Editing a minibinder against an archaeal thioredoxin

The surface this binder covers on a Methanotrichaceae thioredoxin runs from the loop carrying the active-site cysteines, across a short helix and a greasy loop, to a nearby strand. It offers hydrophobic side chains to pack against and exposed backbone to hydrogen-bond with. The binder, 69 residues long, meets it mainly with its first helix, its third helix and a long loop.

Target sequence: MRSQDERAAFPEVVLTEFYTEACGFCREEAMILEELAEVFARKVEFRRIDAQVEGRLAEEQVVFNVPTLILERDGELVERFNGFVAGERLERAIRDALR

Starting binder: MKVSEKQKEVLKEFLKENKITKEELIEMFEYVLENGPEDYADPKNKAQFFYSKRVEKFFKEMIKILKKQ

Backbone model:
Amino acid sequence: MRSQDERAAFPEVVLTEFYTEACGFCREEAMILEELAEVFARKVEFRRIDAQVEGRLAEEQVVFNVPTLILERDGELVERFNGFVAGERLERAIRDALR
Amino acid sequence: MKVSEKQKEVLKEFLKENKITKEELIEMFEYVLENGPEDYADPKNKAQFFYSKRVEKFFKEMIKILKKQ
């Protein structure tokens, strides 16, 4: 158990999807992320970033196709997914990152 | 890590994962640049390439990296 003086903490795990509006696989992925957000409630921060609107963010993460998912823990890369990811695979990755 | 070094790593892994040549990936990137804001299906992944004005320079840099190899 961490000490009581460390009560202010950021979300340990963040999953970011880069998408575009025209992307069919991105829409399928978004449905999965919506379900996972309910499963993990407030343990995981889920972000969706429009790569055409936020081109600088896409460039910083070297995103050139969508969907691209980036799983981080405490600001460090855990895993990068290029393309659509099935919910079972993504849930497993998230649970491993939370340990 | 510099963006250029991160670009090299991501591109290297992408070529390896998809078992494609650098020339094939260059052609995909050049298609995106020539056609402007049109999404292009990525035939190797369940994904699409995309284009925006803000990333145009970024795609050109990736092409340069691939051509150096």
């Amino acid at each position: 158990m961490r000490s009581q003086d460390e009560r202010a903490a950021f979300p340990e795990v963040v999953l970011t999807e880069f998408y575009t509006e025209a992307c069919g696989f991105c829409r399928e992925e978004a449905m999965i992320l919506e379900e996972l957000a309910e499963v993990f409630a407030r343990k995981v921060e889920f972000r969706r970033i429009d790569a055409q609107v936020e081109g600088r963010l896409a460039e910083e993460q070297v995103v050139f196709n969508v969907p691209t998912l980036i799983l981080e823990r405490d600001g460090e890369l855990v895993e990068r997914f290029n393309g659509f990811v099935a919910g079972e695979r993504l849930e497993r990755a998230i649970r491993d990152a939370l340990r | 890590m510099k963006v250029s070094e991160k670009q090299k790593e991501v591109l290297k892994e992408f070529l390896k994962e998809n078992k494609i040549t650098k020339e094939e990936l260059i052609e995909m990137f050049e298609y995106v640049l020539e056609n402007g804001p049109e999404d292009y299906a990525d035939p190797k992944n369940k994904a699409q390439f995309f284009y925006s004005k803000r990333v145009e320079k970024f795609f050109k840099e990736m092409i340069k990296i691939l051509k150096k190899q």

Every structure and effect here is computed, and no binding has been measured. Each mutant is built on the incumbent, the best design so far, and compared with it. Edited residues always belong to the binder, and the residues they touch belong to the target.

Q: In V10I+M28A+Q48Y+F50Y, Val10 starts against target Val62 and Arg80, Met28 has no steady partner, Gln48 meets Cys23, Gly24 and Val66, and Phe50 nestles among Thr20, Ala51 and Val63 through Val66. Does predicted binding go down?

A: No, it goes up, and this becomes the incumbent. Tyr50 adds contact with Gln52 and hydrogen bonds to the Val63 and Phe64 backbone, while Tyr48 reaches Phe25. Ile10 keeps Val62, and Ala28 stays clear. The tyrosines plausibly help, but no edit is isolated.

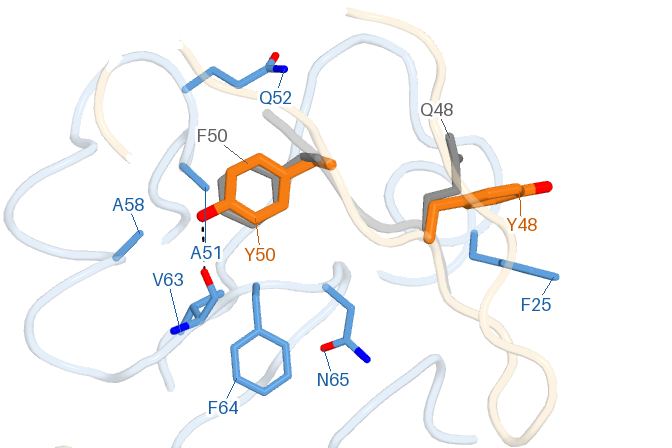
F50Y and Q48Y near target Phe25, Gln52, Val63 and Phe64, with old side chains gray, new ones orange and target residues blue. Here and below, any dashes link polar atoms that lie close in one sampled model; a bond that most other predictions lack is treated as absent in the text.

Q: Binder loop residue Arg54 rests on target Gly55. Suppose we swap in R54E: is that a predicted upgrade?

A: Yes, an upgrade, and it carries forward. Glu54 hydrogen-bonds to the Gly55 backbone. A carboxylate probably suits the start of this target helix, beside Arg56, better than another positive charge does.

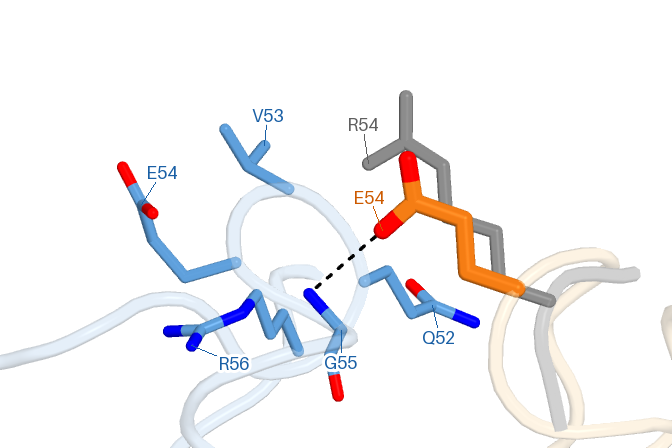
R54E beside target Gly55 and Arg56.

Q: Lys6, in the first helix, has no steady partner here, and Ala47, in the loop, touches target Asn65. Does K6I+A47V make a better or a worse binder in the model?

A: A much worse one. Ile6 grazes Val62 and Val47 adds Gly83, while binder Leu11 and Leu25 lose target Phe64. The first helix may be sitting less well, though either edit could be responsible.

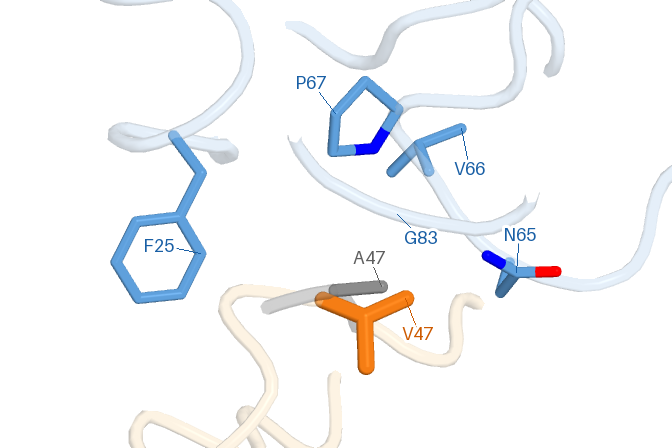
A47V among target Asn65, Val66 and Gly83.

Q: Gln7, in the first helix, touches target Val62 and hydrogen-bonds to the Glu59 backbone. Where is Q7L predicted to land relative to the incumbent?

A: Below it. Leu7 keeps Val62, but its side chain cannot make the hydrogen bond, and neighboring contacts reshuffle. In this pose, extra hydrophobicity apparently fails to repay that loss.

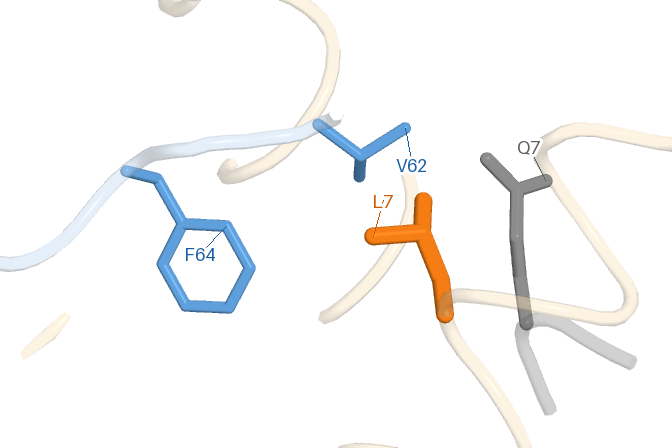
Q7L near target Val62 and Phe64, with the old binder overlaid on the new pose.

Q: Tyr50 hydrogen-bonds to the backbone of target Val63, and the Tyr51 backbone bonds to Gln52. Is modelled binding better after Y50F+Y51H, or not?

A: It's worse. His51 preserves its backbone bond, whereas Phe50 loses both the Val63 bond and the Gln52 contact. The missing hydroxyl is the likelier cause, although the histidine may contribute.

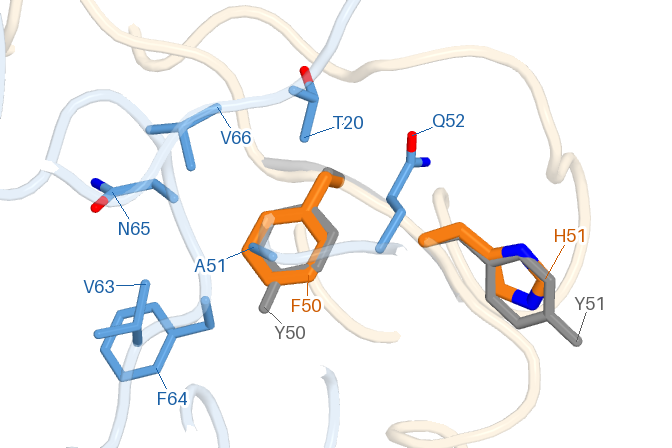
Y50F and Y51H near target Ala51, Gln52 and Val63.

Q: Gln7 still meets target Glu59 and Val62, while loop residue Lys46 lies against Phe25 and Phe84, pairing with the latter's backbone. Is Q7L+K46G a predicted upgrade or downgrade?

A: An upgrade, and both edits stay. The pose shifts: Leu7 reaches Phe64 as well as Val62, Lys6 meets Val62 and Arg80, and Gly46 only brushes Phe25 and Val66. Since Q7L alone loses, K46G makes the difference in this background. Glycine's flexibility may let the binder resettle.

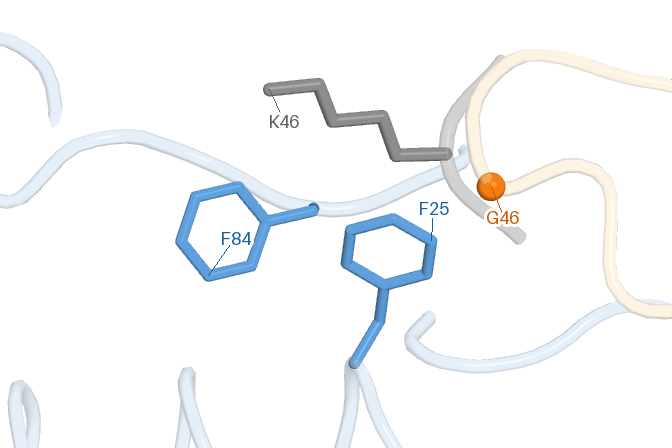
K46G beside target Phe25 and Phe84.

Q: Phe49, in the binder's loop, sits against target Phe64 and Asn65. After F49R, does predicted binding drop?

A: Yes, steeply, and the model cannot place the binder with confidence. That leaves no contacts to interpret, but a charged side chain is probably a poor substitute for a ring beside Phe64.

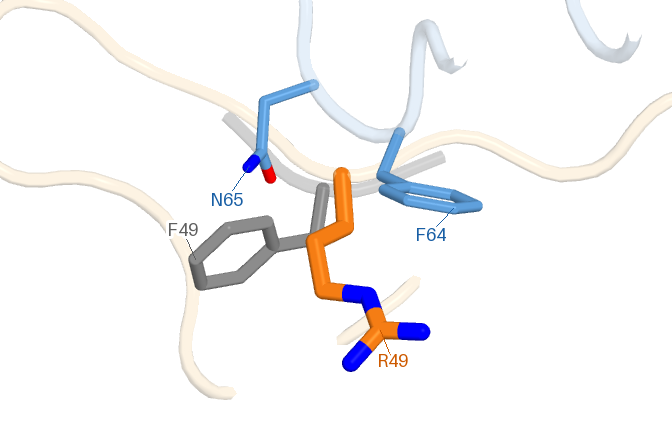
F49R with target Phe64 and Asn65.

Q: Leu7 covers target Val62 and Phe64, and the third helix's Phe59 also touches Phe64. Would L7N+F59T be a predicted upgrade?

A: No, a large downgrade. Asn7 hardly reaches Val62, and Thr59 has no lasting partner. Both edits put polar groups where nonpolar ones covered Phe64, which likely explains the loss.

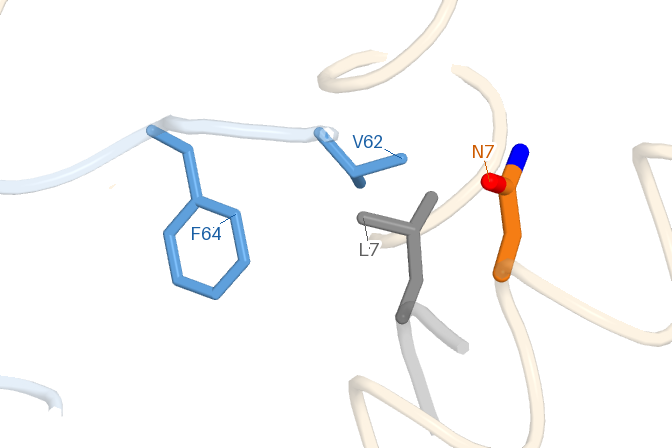
L7N near target Val62 and Phe64.

Q: Binder Glu54 now lies against target Gly55 and Glu59. Does the model make E54T a better or a worse binder?

A: A far worse one. Thr54 keeps Glu59 but loses Gly55. Arginine also trails glutamate here despite touching Gly55, so negative charge may matter along with reach.

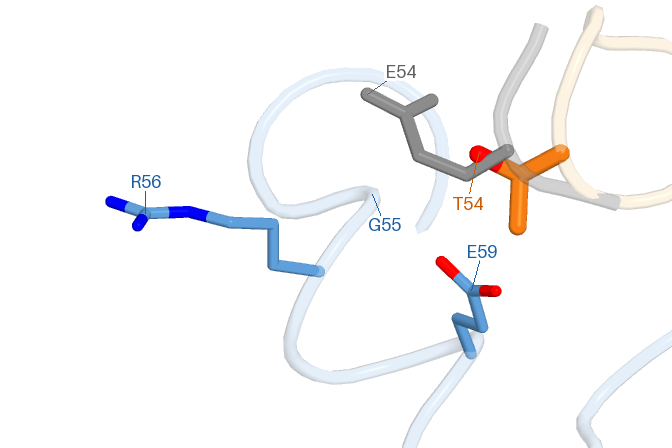
E54T near target Gly55, Arg56 and Glu59.

Q: Phe14 extends from the first helix to target Phe64 and Asn65. Where does F14T land against the incumbent in the prediction?

A: Far below it. Thr14 makes no consistent target contact, and binder Lys6 and Ile10 lose Arg80 and Asn82, respectively. Threonine is probably too short to span the gap, and it favors helices less.

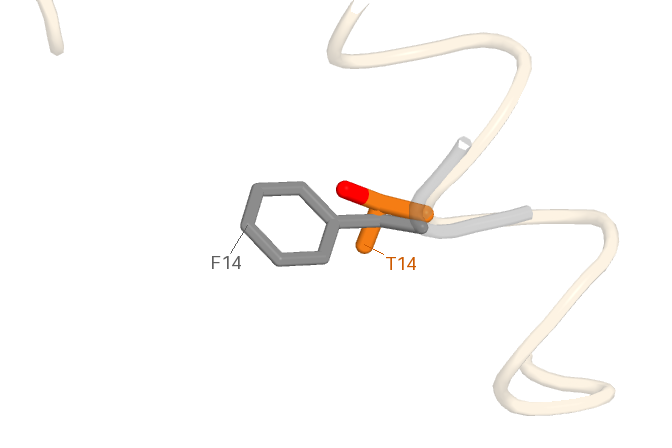
F14T, with the old binder overlaid on the new pose and no target residue drawn.

Q: Ile10 touches target Phe64 and Asn82; Tyr48 meets Ala22, Cys23 and Val66; Val55 skims Val63 and Phe64; and Phe58 covers Glu59, Val62 and Phe64. Is computed binding better after I10L+Y48W+V55Q+F58L?

A: No, it's much worse. Gln55 gains a hydrogen bond to the Val63 backbone, but Trp48 loses Ala22, Leu10 moves to Val62 and Arg80, and Leu58 retains only Val62. Weaker packing around Phe64 is a plausible shared cause.

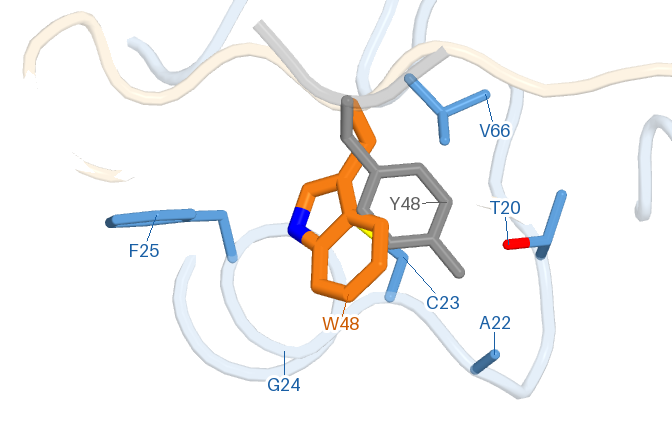
Y48W near target Ala22, Cys23 and Val66.

Q: Asp42 just reaches target Phe25, Tyr48 lies by Cys23, Tyr50 bonds to Val63, and Phe58 spans Glu59, Val62 and Phe64. Is D42F+Y48P+Y50F+F58L an upgrade or a downgrade in the model?

A: A large downgrade. Phe42 finds no regular partner, Pro48 holds only Val66, Phe50 loses the Val63 bond, and Leu58 gives up Glu59. Several small losses may be adding up.

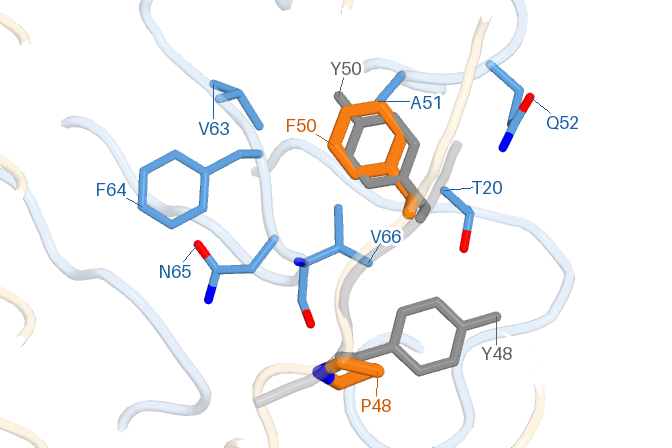
Y50F and Y48P near target Thr20, Val63 and Val66.

Q: Tyr50 has its bond to target Val63, and Met62, in the binder's third helix, touches Phe64. Does Y50F+M62F lower predicted binding?

A: Yes, sharply. Phe50 keeps the same neighbors without the hydrogen bond, and Phe62 still touches Phe64, but binder Leu7 no longer does. The lost hydroxyl, crowding by the new ring, or both could be at work.

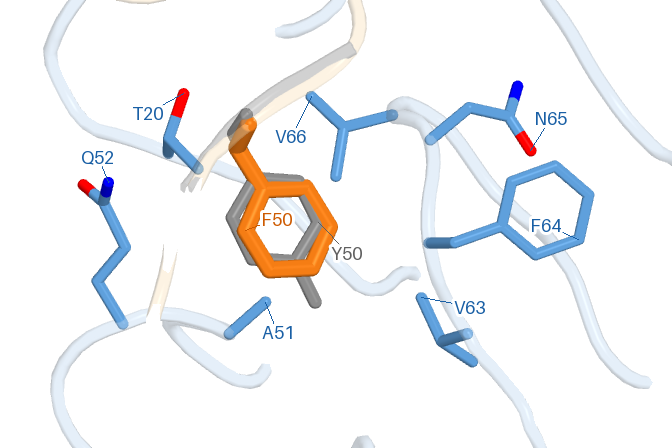
Y50F among target Thr20, Gln52, Val63 and Phe64.

Q: Phe14 rests on target Phe64 and Asn65, and Gly46 lightly touches Phe25 and Val66. Suppose we try F14L+G46L: is an upgrade predicted?

A: No, a downgrade. Leu14 keeps Phe64 but loses Asn65. Leu46 restores the Phe25 and Phe84 contacts that lysine had, backbone bond included. Neither side chain at 46 appears in a design that beats glycine, so those contacts may be worth little, though F14L clouds the comparison.

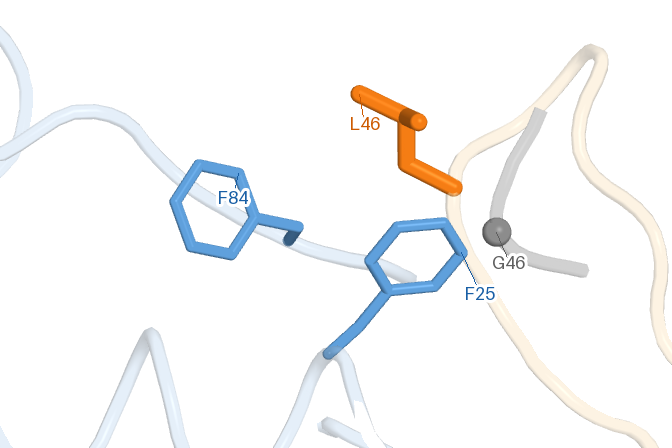
G46L beside target Phe25 and Phe84.

Q: Lys6 now lies against target Val62 and Arg80, close to the arginine's like charge. Does K6I alone give a better or a worse predicted binder?

A: A worse one. Ile6 removes the charge pairing and keeps Val62, but loses Arg80. Lysine's long chain may be worth more than the repulsion costs, although that cannot explain the earlier K6I mutant, where Lys6 had no steady partner to lose.

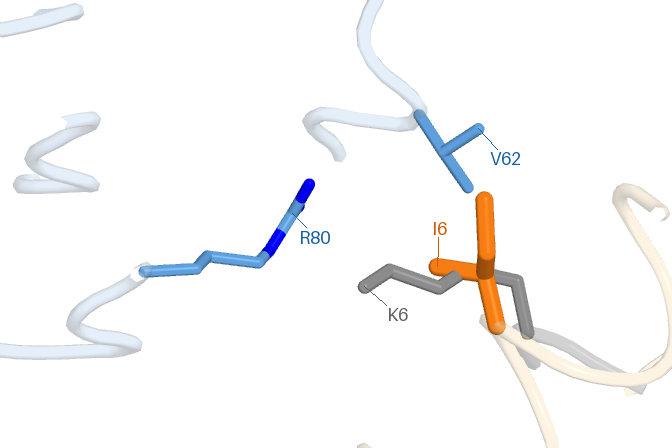
K6I near target Val62 and Arg80.

Q: Phe14 and Phe58 both touch target Phe64, Tyr48 meets Cys23 and Val66, and Glu54 meets Gly55 and Glu59. Where does the model put F14Y+Y48F+E54Q+F58V relative to the incumbent?

A: Far below, with no reliable docked arrangement. Losing the charge at 54 and the ring at 58 are reasonable suspects, but there are no contacts to settle it.

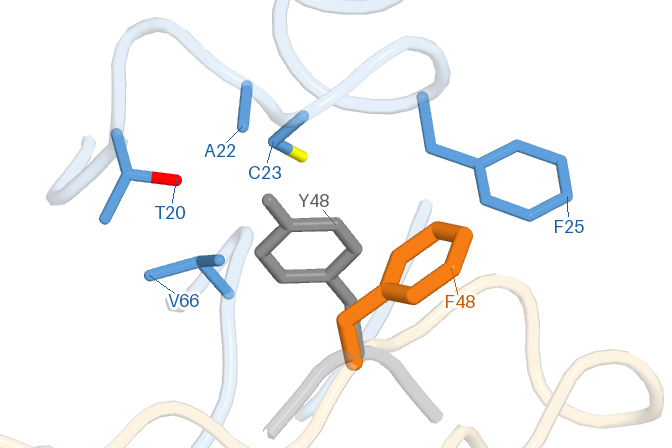
Y48F with target Ala22, Cys23, Phe25 and Val66.

Q: With Phe14 against target Phe64 and Asn65, and Glu54 against Gly55 and Glu59, is predicted binding better after F14Y+E54D?

A: No, it's worse. Tyr14 exchanges its packing for a hydrogen bond to Asn65, and the shorter Asp54 keeps Gly55 but loses Glu59. Even these conservative changes seem to loosen the fit, and their effects cannot be separated.

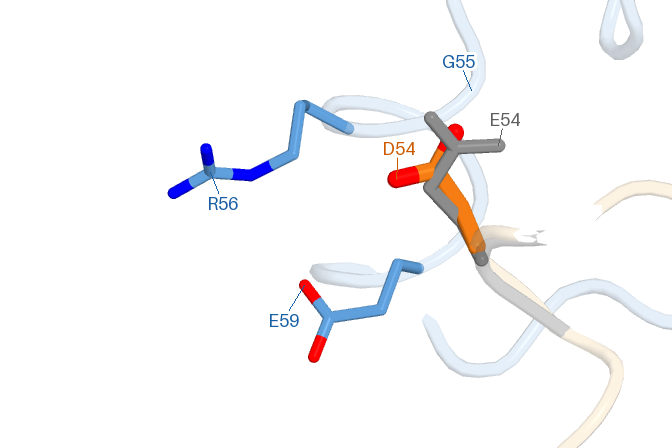
E54D near target Gly55, Arg56 and Glu59.

Q: Neither Val3, in the first helix, nor Ala47, in the loop, has a steady target partner in the incumbent. Is V3T+A47V a predicted upgrade or downgrade?

A: An upgrade, and both edits are kept. Thr3 stays off the target, while Val47 brushes Asn65, Val66, Asn82 and Gly83. The Gly46 backbone bonds to Phe84, and binder Glu13 packs against Asn82. Valine may fill a small gap, but it also appears in a losing mutant, and Thr3 could share the credit.

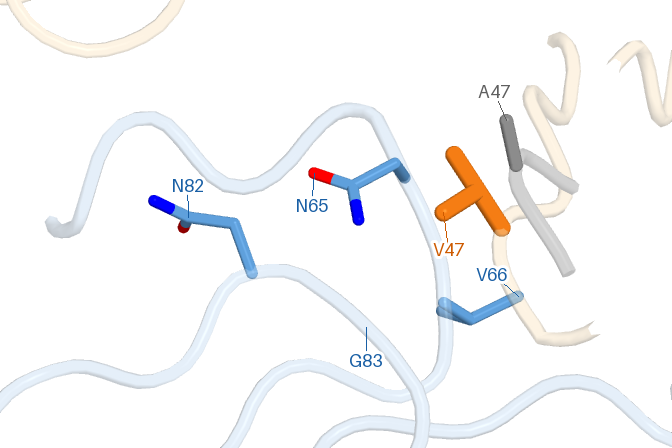
A47V among target Asn65, Val66, Asn82 and Gly83.

That mutant, V3T+Q7L+V10I+M28A+K46G+A47V+Q48Y+F50Y+R54E relative to the start, is the best overall. It is predicted to bind far better than the starting design, with a confidently modelled interface.

Final binder: MKTSEKLKEILKEFLKENKITKEELIEAFEYVLENGPEDYADPKNGVYFYYSKEVEKFFKEMIKILKKQ

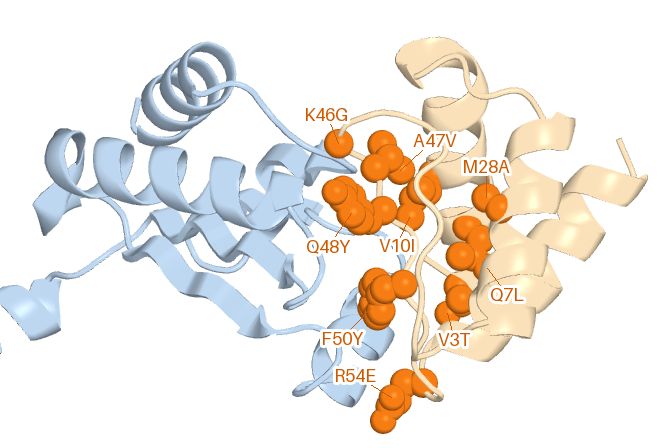
The final complex, with the target pale blue, the binder pale orange and side chains that differ from the start as orange spheres.

The predictions favor a hydrophobic collar around target Phe64, built from binder Leu7, Ile10, Phe14, Phe49, Val55, Phe58, Phe59 and Met62. The clearest single-edit evidence is for keeping phenylalanine at binder positions 14 and 49. Leucine at 7 succeeds only in the company of glycine at 46.

In the binder's loop, the predictions favor tyrosine at 48, covering target Cys23 and Phe25 and pairing its backbone with Val66, and tyrosine at 50, bonding to the Val63 backbone. Every mutant that removes the hydroxyl at 50 loses, though always with other edits present. Glutamate is preferred at 54, beside target Gly55, and lysine at 6, despite nearby Arg80.

The predictions disfavor small, polar or charged replacements around Phe64, and arginine or threonine at binder position 54. Above all, a new contact should be weighed against the packing it displaces, since several mutants gain a hydrogen bond and still fall behind.